# Side-chain swaps in a nanobody against a Burkholderiaceae transcriptional regulator

A surface that mixes greasy and charged side chains poses a chemical problem: a binder must cover the hydrocarbon without stranding a charge away from water. The site on this Burkholderiaceae transcriptional regulator was such a surface, with aromatic and leucine residues lying among acids and arginines on helices and loops.

Target sequence: MSAHELPDTFTSFDRLPGAAYVSIAVVALLYGCATPTVWRRVARGLIPPPRKFGASARWNVGVLREELAKRPQAEAVEA

Starting nanobody: QVQLQESGGGLVQAGGSLRLSCAASGNRYDLIVMGWYRQAPGKEREFVAAIAIAGGTIYADSVKGRFTISRDNAKNTVYLQMNSLKPEDTAVYYCASGFGSYWGQGTQVTVSS

A model of the two together, with the target as the first chain:
Amino acid sequence: MSAHELPDTFTSFDRLPGAAYVSIAVVALLYGCATPTVWRRVARGLIPPPRKFGASARWNVGVLREELAKRPQAEAVEA
Amino acid sequence: QVQLQESGGGLVQAGGSLRLSCAASGNRYDLIVMGWYRQAPGKEREFVAAIAIAGGTIYADSVKGRFTISRDNAKNTVYLQMNSLKPEDTAVYYCASGFGSYWGQGTQVTVSS
């Protein structure tokens, strides 16, 4: 995937306010997986759940940051 | 505050390989996405690759299949494995947090023909 095909909310993620919301495309990029896998991981408690905005699911930036920032402390390292 | 320190640059023959490292420290929220940019003489700095802390990777089209970005989250260190190097890969390579929010000082990579 080339850089200018990326959502603006992904490339500016570190500058978004914590109250902002992002699409599943941004979540998929952050977690390195396809959209169906995002949903499976939400169901298993591995990705924070979204909020519904009409027909759309959106993820809170602050909630995502907290989960993602824990990973250096909790990551299991494979050789 | 974020500090980024690159290493691993050098001189290599075309077709060869190098591995760059970037040791990072700072605010954990500023280290969620990290990456590499490069700048050749007389050119604008260009994106090379990025990696998110949860494993998502992105590559520039010019390096796909030849370069691999990885990270060791326990060490806060990001790596760029560069294989099948070409003279046009010659540049100063910069580690960056986010998509350019913070930069390292750069490491020179020179690929001889």
């Amino acid at each position: 995937m080339s850089a200018h095909e990326l959502p603006d909310t992904f490339t500016s993620f570190d500058r978004l306010p914590g109250a902002a919301y992002v699409s599943i495309a941004v979540v998929a990029l952050l977690y390195g997986c396809a959209t169906p896998t995002v949903w499976r991981r939400v169901a298993r408690g591995l990705i924070p759940p979204p909020r519904k905005f009409g027909a759309s699911a959106r993820w809170n930036v602050g909630v995502l940051r907290e989960e993602l920032a824990k990973r250096p402390q909790a990551e299991a390292v494979e050789a | 505050q974020v500090q980024l320190q690159e290493s691993g640059g050098g001189l290599v023959q075309a077709g060869g390989s190098l591995r760059l490292s970037c040791a990072a420290s700072g605010n954990r929220y500023d280290l969620i996405v990290m990456g590499w940019y490069r700048q050749a003489p007389g050119k604008e700095r260009e994106f090379v690759a990025a990696i998110a802390i949860a494993g998502g990777t992105i590559y520039a089209d010019s390096v796909k299949g030849r370069f691999t970005i990885s990270r060791d989250n326990a060490k806060n260190t990001v790596y760029l494995q560069m294989n099948s190097l070409k003279p046009e890969d010659t540049a100063v390579y910069y580690c960056a947090s986010g998509f350019g929010s913070y930069w390292g000082q750069g490491t020179q990579v020179t690929v001889s023909s």

All structures and binding effects here came from calculation, not experiment. Residues were numbered sequentially along each chain, not by an antibody scheme. Every swap was made in the nanobody, and each candidate was compared with the parent sequence, meaning the best design up to that point.

## 1. F99Y

F99Y, in CDR3, was predicted to be neutral. The phenylalanine had rested against target L6, F10 and T11, whereas tyrosine met T11 and S12 in a shifted pose. Binder I32 and A52 picked up target F13 and F10, while binder F47 left target A3 and binder S101 lost its hydrogen bond to target D14. Gains and losses may have cancelled, and the parent stayed.

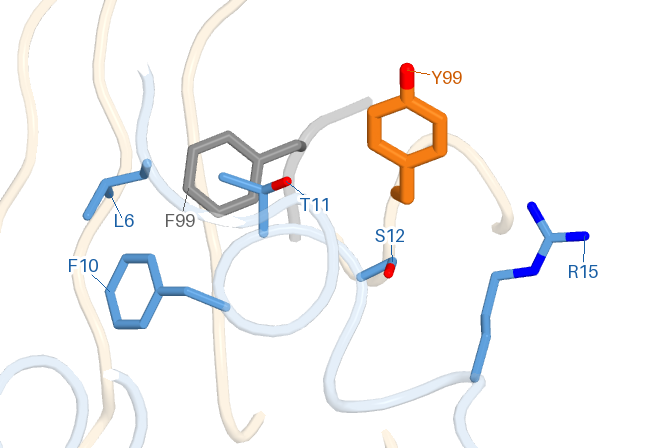
F99Y beside target L6, F10, T11, S12 and R15, with the old side chain gray, the new one orange and target residues blue. Each close-up shows one of several predicted models, with close polar atoms joined by dashes; the discussion ignores those that don't recur across predictions.

## 2. G55T and S101I

Together, G55T in CDR2 and S101I in CDR3 were computed to be unfavorable. G55 had grazed target L30 and G32, and S101 had hydrogen-bonded to target D14. Both replacements added branched bulk, but no reliable pose emerged to show which mattered. Neither was kept.

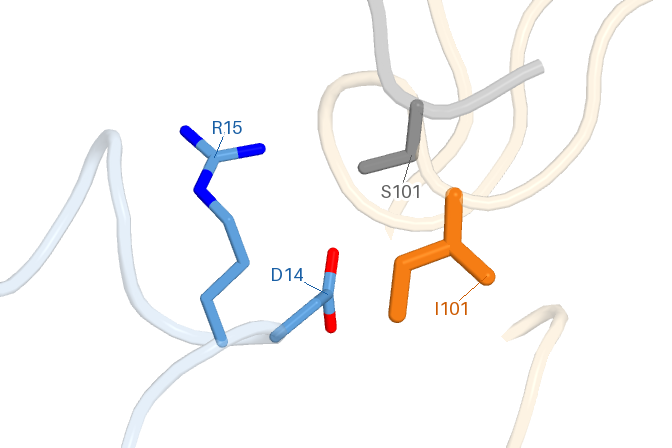
S101I near target D14 and R15.

## 3. F99M

F99M made no clear difference in silico and was set aside. Of the ring's target partners, L6, F10 and T11, the flexible methionine kept only T11. The pose moved, bringing binder A52 onto target F10 and breaking the bond from binder S101 to target D14. Phenylalanine's particular contacts thus appeared replaceable.

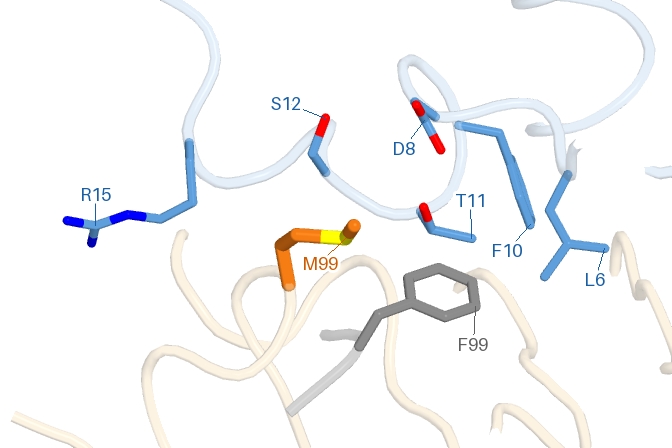
F99M with target L6, F10, T11 and their neighbors.

## 4. I58T and G98D

The pair I58T and G98D was predicted to be strongly deleterious and was dropped. In CDR2, I58 had covered target L6 and F10, while G98 in CDR3 sat at the edge of target D14. Threonine offered less hydrocarbon, and aspartate may have set acid against acid. Without a dependable model, neither explanation could be checked.

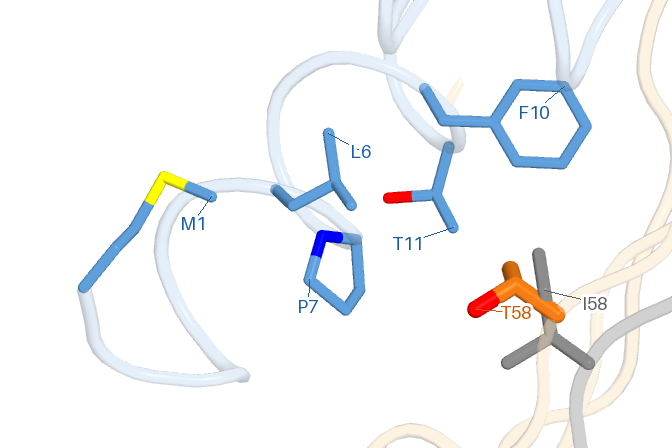
I58T near target L6, P7, F10 and T11.

## 5. I53E

I53E, in CDR2, was predicted to impair binding severely. Isoleucine had leaned on target L68, and the glutamate variant could not be placed with confidence. A carboxylate is costly to strip of water, so it probably suited this leucine contact poorly. I53 stayed.

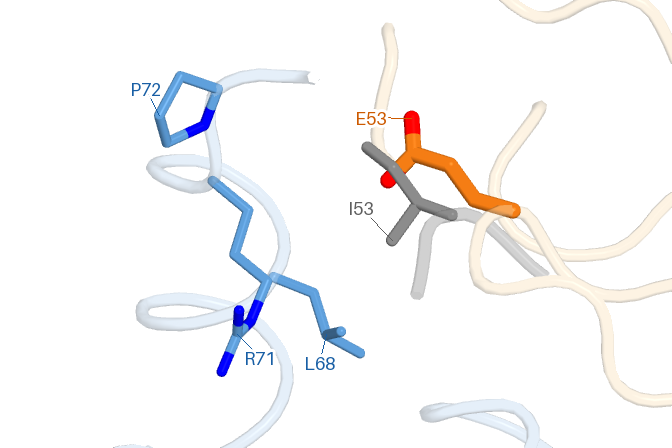
I53E beside target L68, R71 and P72.

## 6. V33A and I53L

Combining V33A in CDR1 with I53L underperformed by a wide margin in silico. V33 had lightly brushed target F10 and L30, and I53 had contacted target L68. Both swaps preserved nonpolar character, suggesting that size or branching mattered somewhere, but the pose was uncertain and their effects inseparable. Both were discarded.

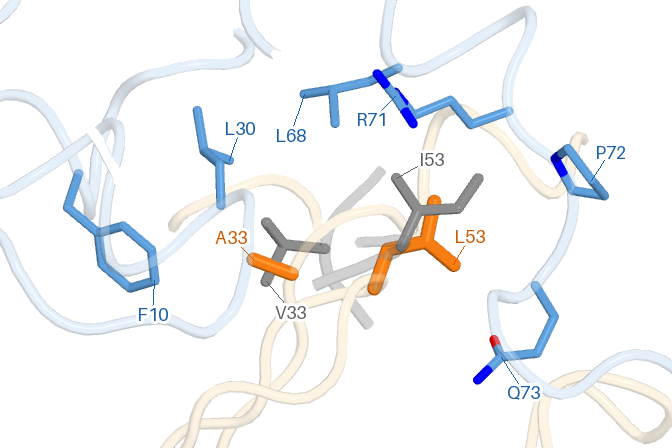
I53L and V33A with target F10, L30, L68 and R71.

## 7. R28K and G56N

R28K in CDR1 with G56N in CDR2 was computed to be highly unfavorable. R28 had lain against target A69, and G56 had skimmed target L29 through G32. Lysine preserved the charge, while asparagine added a side chain close to the target. No trustworthy pose distinguished their effects, and the parent was retained.

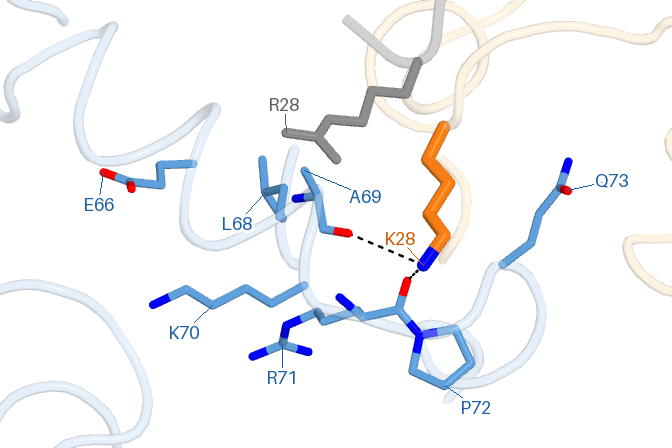
R28K near target E66, A69, K70 and R71.

## 8. R28L and I32F

The CDR1 swaps R28L and I32F were predicted to be neutral together and were not adopted. Leucine still met target A69, so that contact did not require a charge. Phenylalanine kept target R65 but exchanged L68 for F13. Any gain may have been offset elsewhere: binder Y29 lost its packing against target E66 and A69, and binder S101 its bond to target D14.

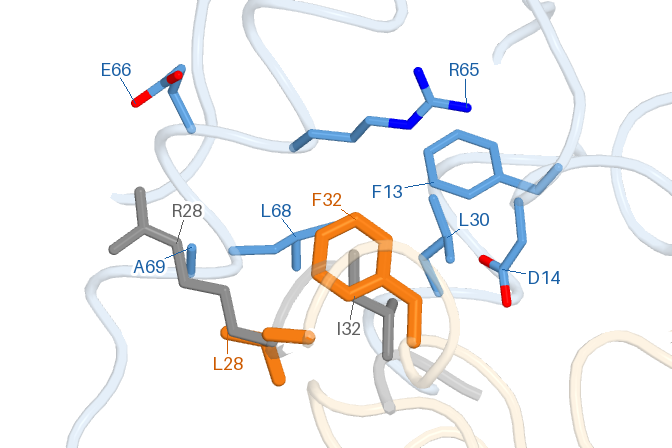
I32F and R28L with target F13, R65, L68 and A69.

## 9. G56M

G56M underperformed the parent sequence in silico and was left behind. Glycine had only just reached target L29, L30, Y31 and G32. The variant gave no convincing pose, though a long side chain may simply have lacked room there.

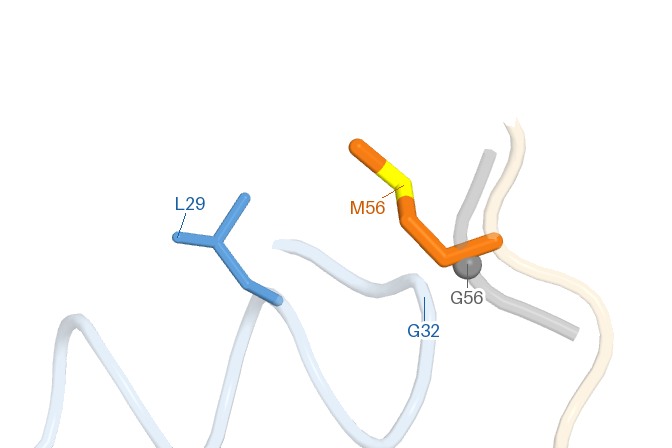
G56M next to target L29 and G32.

## 10. A54S

For A54S, in CDR2, the predicted effect was sharply deleterious, and alanine stayed. Its methyl group had nestled against target Y31 and R71, while the serine variant's placement was unresolved. Losing a small nonpolar contact was a plausible cause, although the contacts did not account for so large a drop.

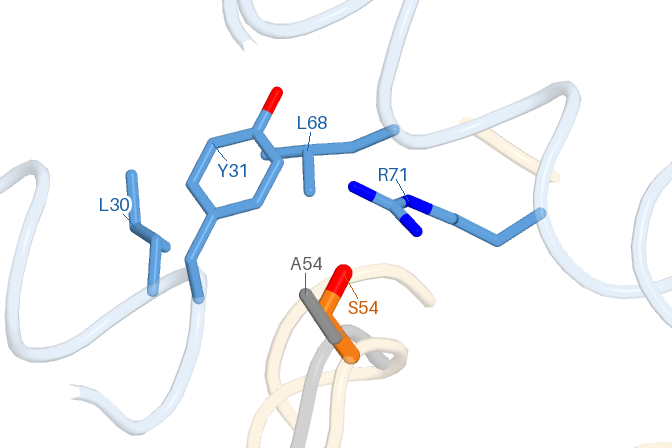
A54S with target L30, Y31, L68 and R71.

## 11. A54T and G56S

A54T with G56S was computed to be neutral, leaving the parent in place. T54 kept target Y31, gave up R71 and hydrogen-bonded to the backbone of L30. S56 turned glycine's glancing contact into a hydrogen bond with the target L29 backbone. Binder N73 gained target P72, and binder A52 lost target L30. Threonine's methyl may have supplied what serine lacked at position 54, though G56S could also have compensated.

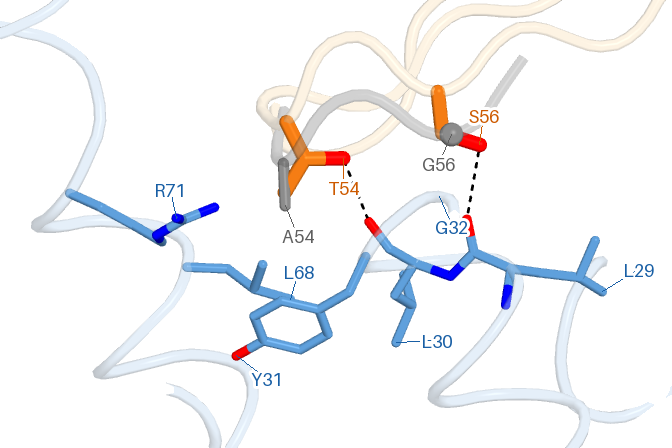
A54T and G56S beside target L29, L30, Y31 and G32.

## 12. Y29L

Y29L, in CDR1, was predicted to weaken binding greatly and was rejected. Tyrosine had spanned target R65, E66 and A69 and hydrogen-bonded to E66. Leucine had neither the flat ring nor the hydroxyl, which likely explained the loss, although its own pose remained uncertain.

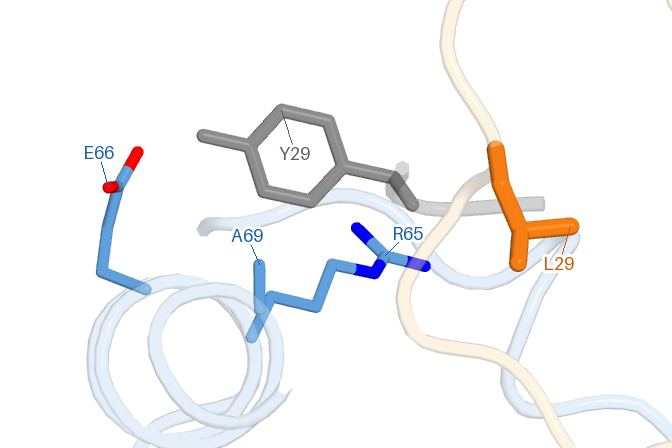
Y29L laid onto the earlier design's pose, with target R65, E66 and A69.

## 13. I58K and F99Y

I58K with F99Y was predicted to improve binding, and the candidate became the parent sequence. Lysine gave up target L6, kept F10 and formed a salt bridge with D8, fitting a spot where hydrocarbon bordered an acid. Position 99 moved from target L6, F10 and T11 to S12 and R15.

In the shifted pose, binder I32 reached target F13, binder A52 reached F10, and binder F47 traded A3 for T11. Binder S101 let go of target D14. Since F99Y alone had been neutral, the gain at this stage seemed to involve lysine, alone or in concert with tyrosine.

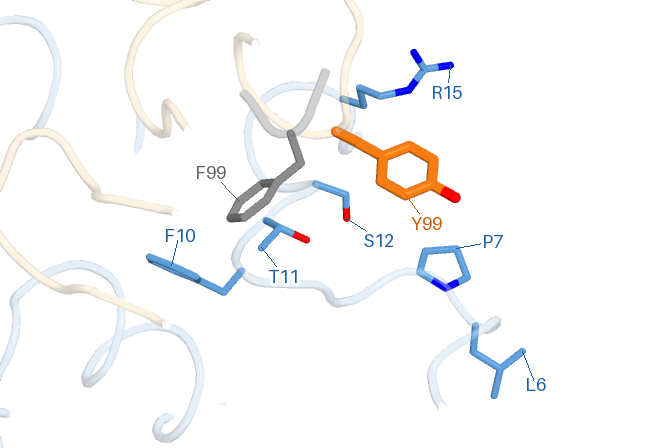
F99Y among target F10, T11, S12 and R15.

## 14. S101F

S101F was computed to be favorable and was carried forward. In this parent, serine had hydrogen-bonded to target R15, and phenylalanine lay against that arginine instead. Aromatic faces suit the flat, cationic guanidinium group, which may explain the gain. Binder I32 also reached target A69, and binder Y99 reached target P7.

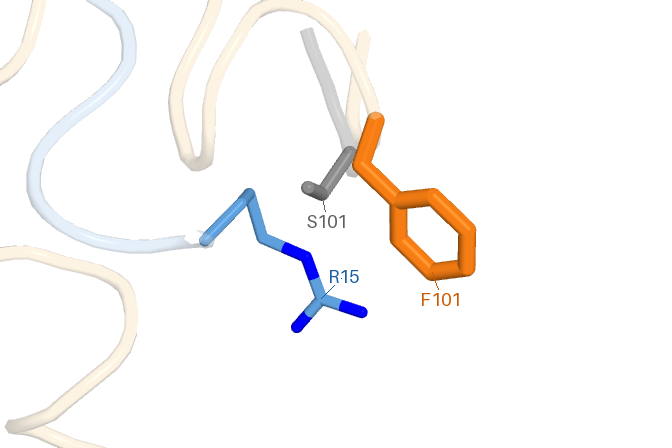
S101F beside target R15.

## 15. G100I

G100I, in CDR3, outperformed the parent sequence in silico and replaced it. Neither glycine nor isoleucine held a lasting contact with the target. Elsewhere, binder V33 gained target F13, binder Y99 gained target T11, and the binder G98 backbone hydrogen-bonded to target R15. The effect was presumably indirect, perhaps from a branched residue restraining the loop.

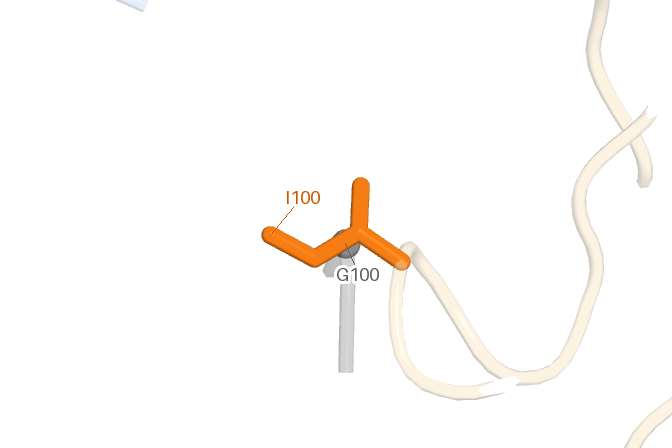
G100I, with no target residue close enough to be drawn.

## 16. K58I

The reversion K58I was predicted to be neutral, so lysine stayed. Isoleucine gave up the salt bridge with target D8, kept F10 and added P7, T11 and L29, while binder Y99 lost target P7. Broader nonpolar contact apparently made up for the ion pair in this background.

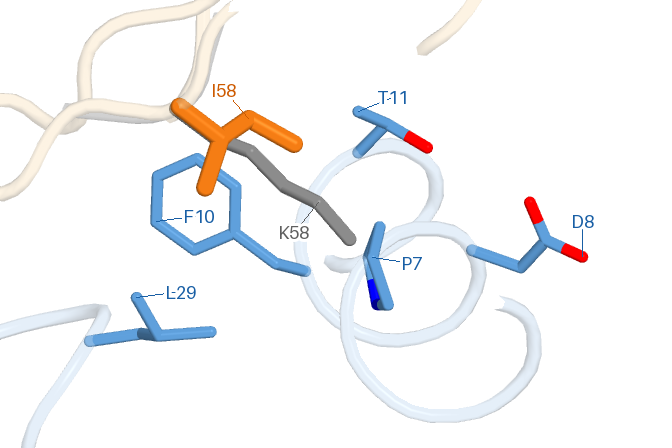
K58I with target P7, D8, F10, T11 and L29.

## What this target wants from a binder

The best design was candidate 15, carrying I58K, F99Y, G100I and S101F. It far outperformed the starting nanobody in silico, and its interface was modelled with confidence.

Final nanobody: QVQLQESGGGLVQAGGSLRLSCAASGNRYDLIVMGWYRQAPGKEREFVAAIAIAGGTKYADSVKGRFTISRDNAKNTVYLQMNSLKPEDTAVYYCASGYIFYWGQGTQVTVSS

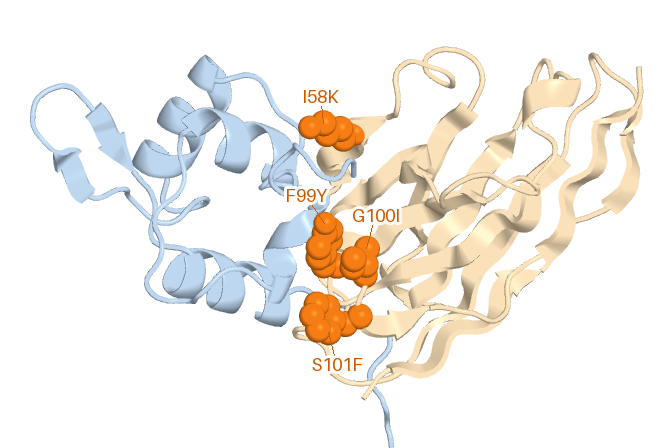
The whole final complex, with the target pale blue, the binder pale orange and side chains that differ from the start as orange spheres.

The predictions favored keeping a shaped, largely nonpolar core in CDR1 and CDR2. This meant tyrosine at binder position 29 against target R65, E66 and A69, isoleucine at 53 against L68, and a small methyl-bearing residue at 54 against Y31. Binder I32, V33 and A52 covered the patch formed by target F10, F13 and L30. Position 58 accepted lysine or isoleucine, each able to lay hydrocarbon on target F10.

In CDR3, the predictions favored phenylalanine at 101 against target R15, with isoleucine at 100 as apparent loop support. Tyrosine at 99 also met R15, though that position was more permissive. In the final model, binder D30 formed a salt bridge with R15 as well.

The single swaps to avoid, by these predictions, were leucine at 29, glutamate at 53, serine at 54 and methionine at 56. The unfavorable pairs warranted caution without implicating either member alone. New hydrogen bonds did not by themselves promise better predicted binding.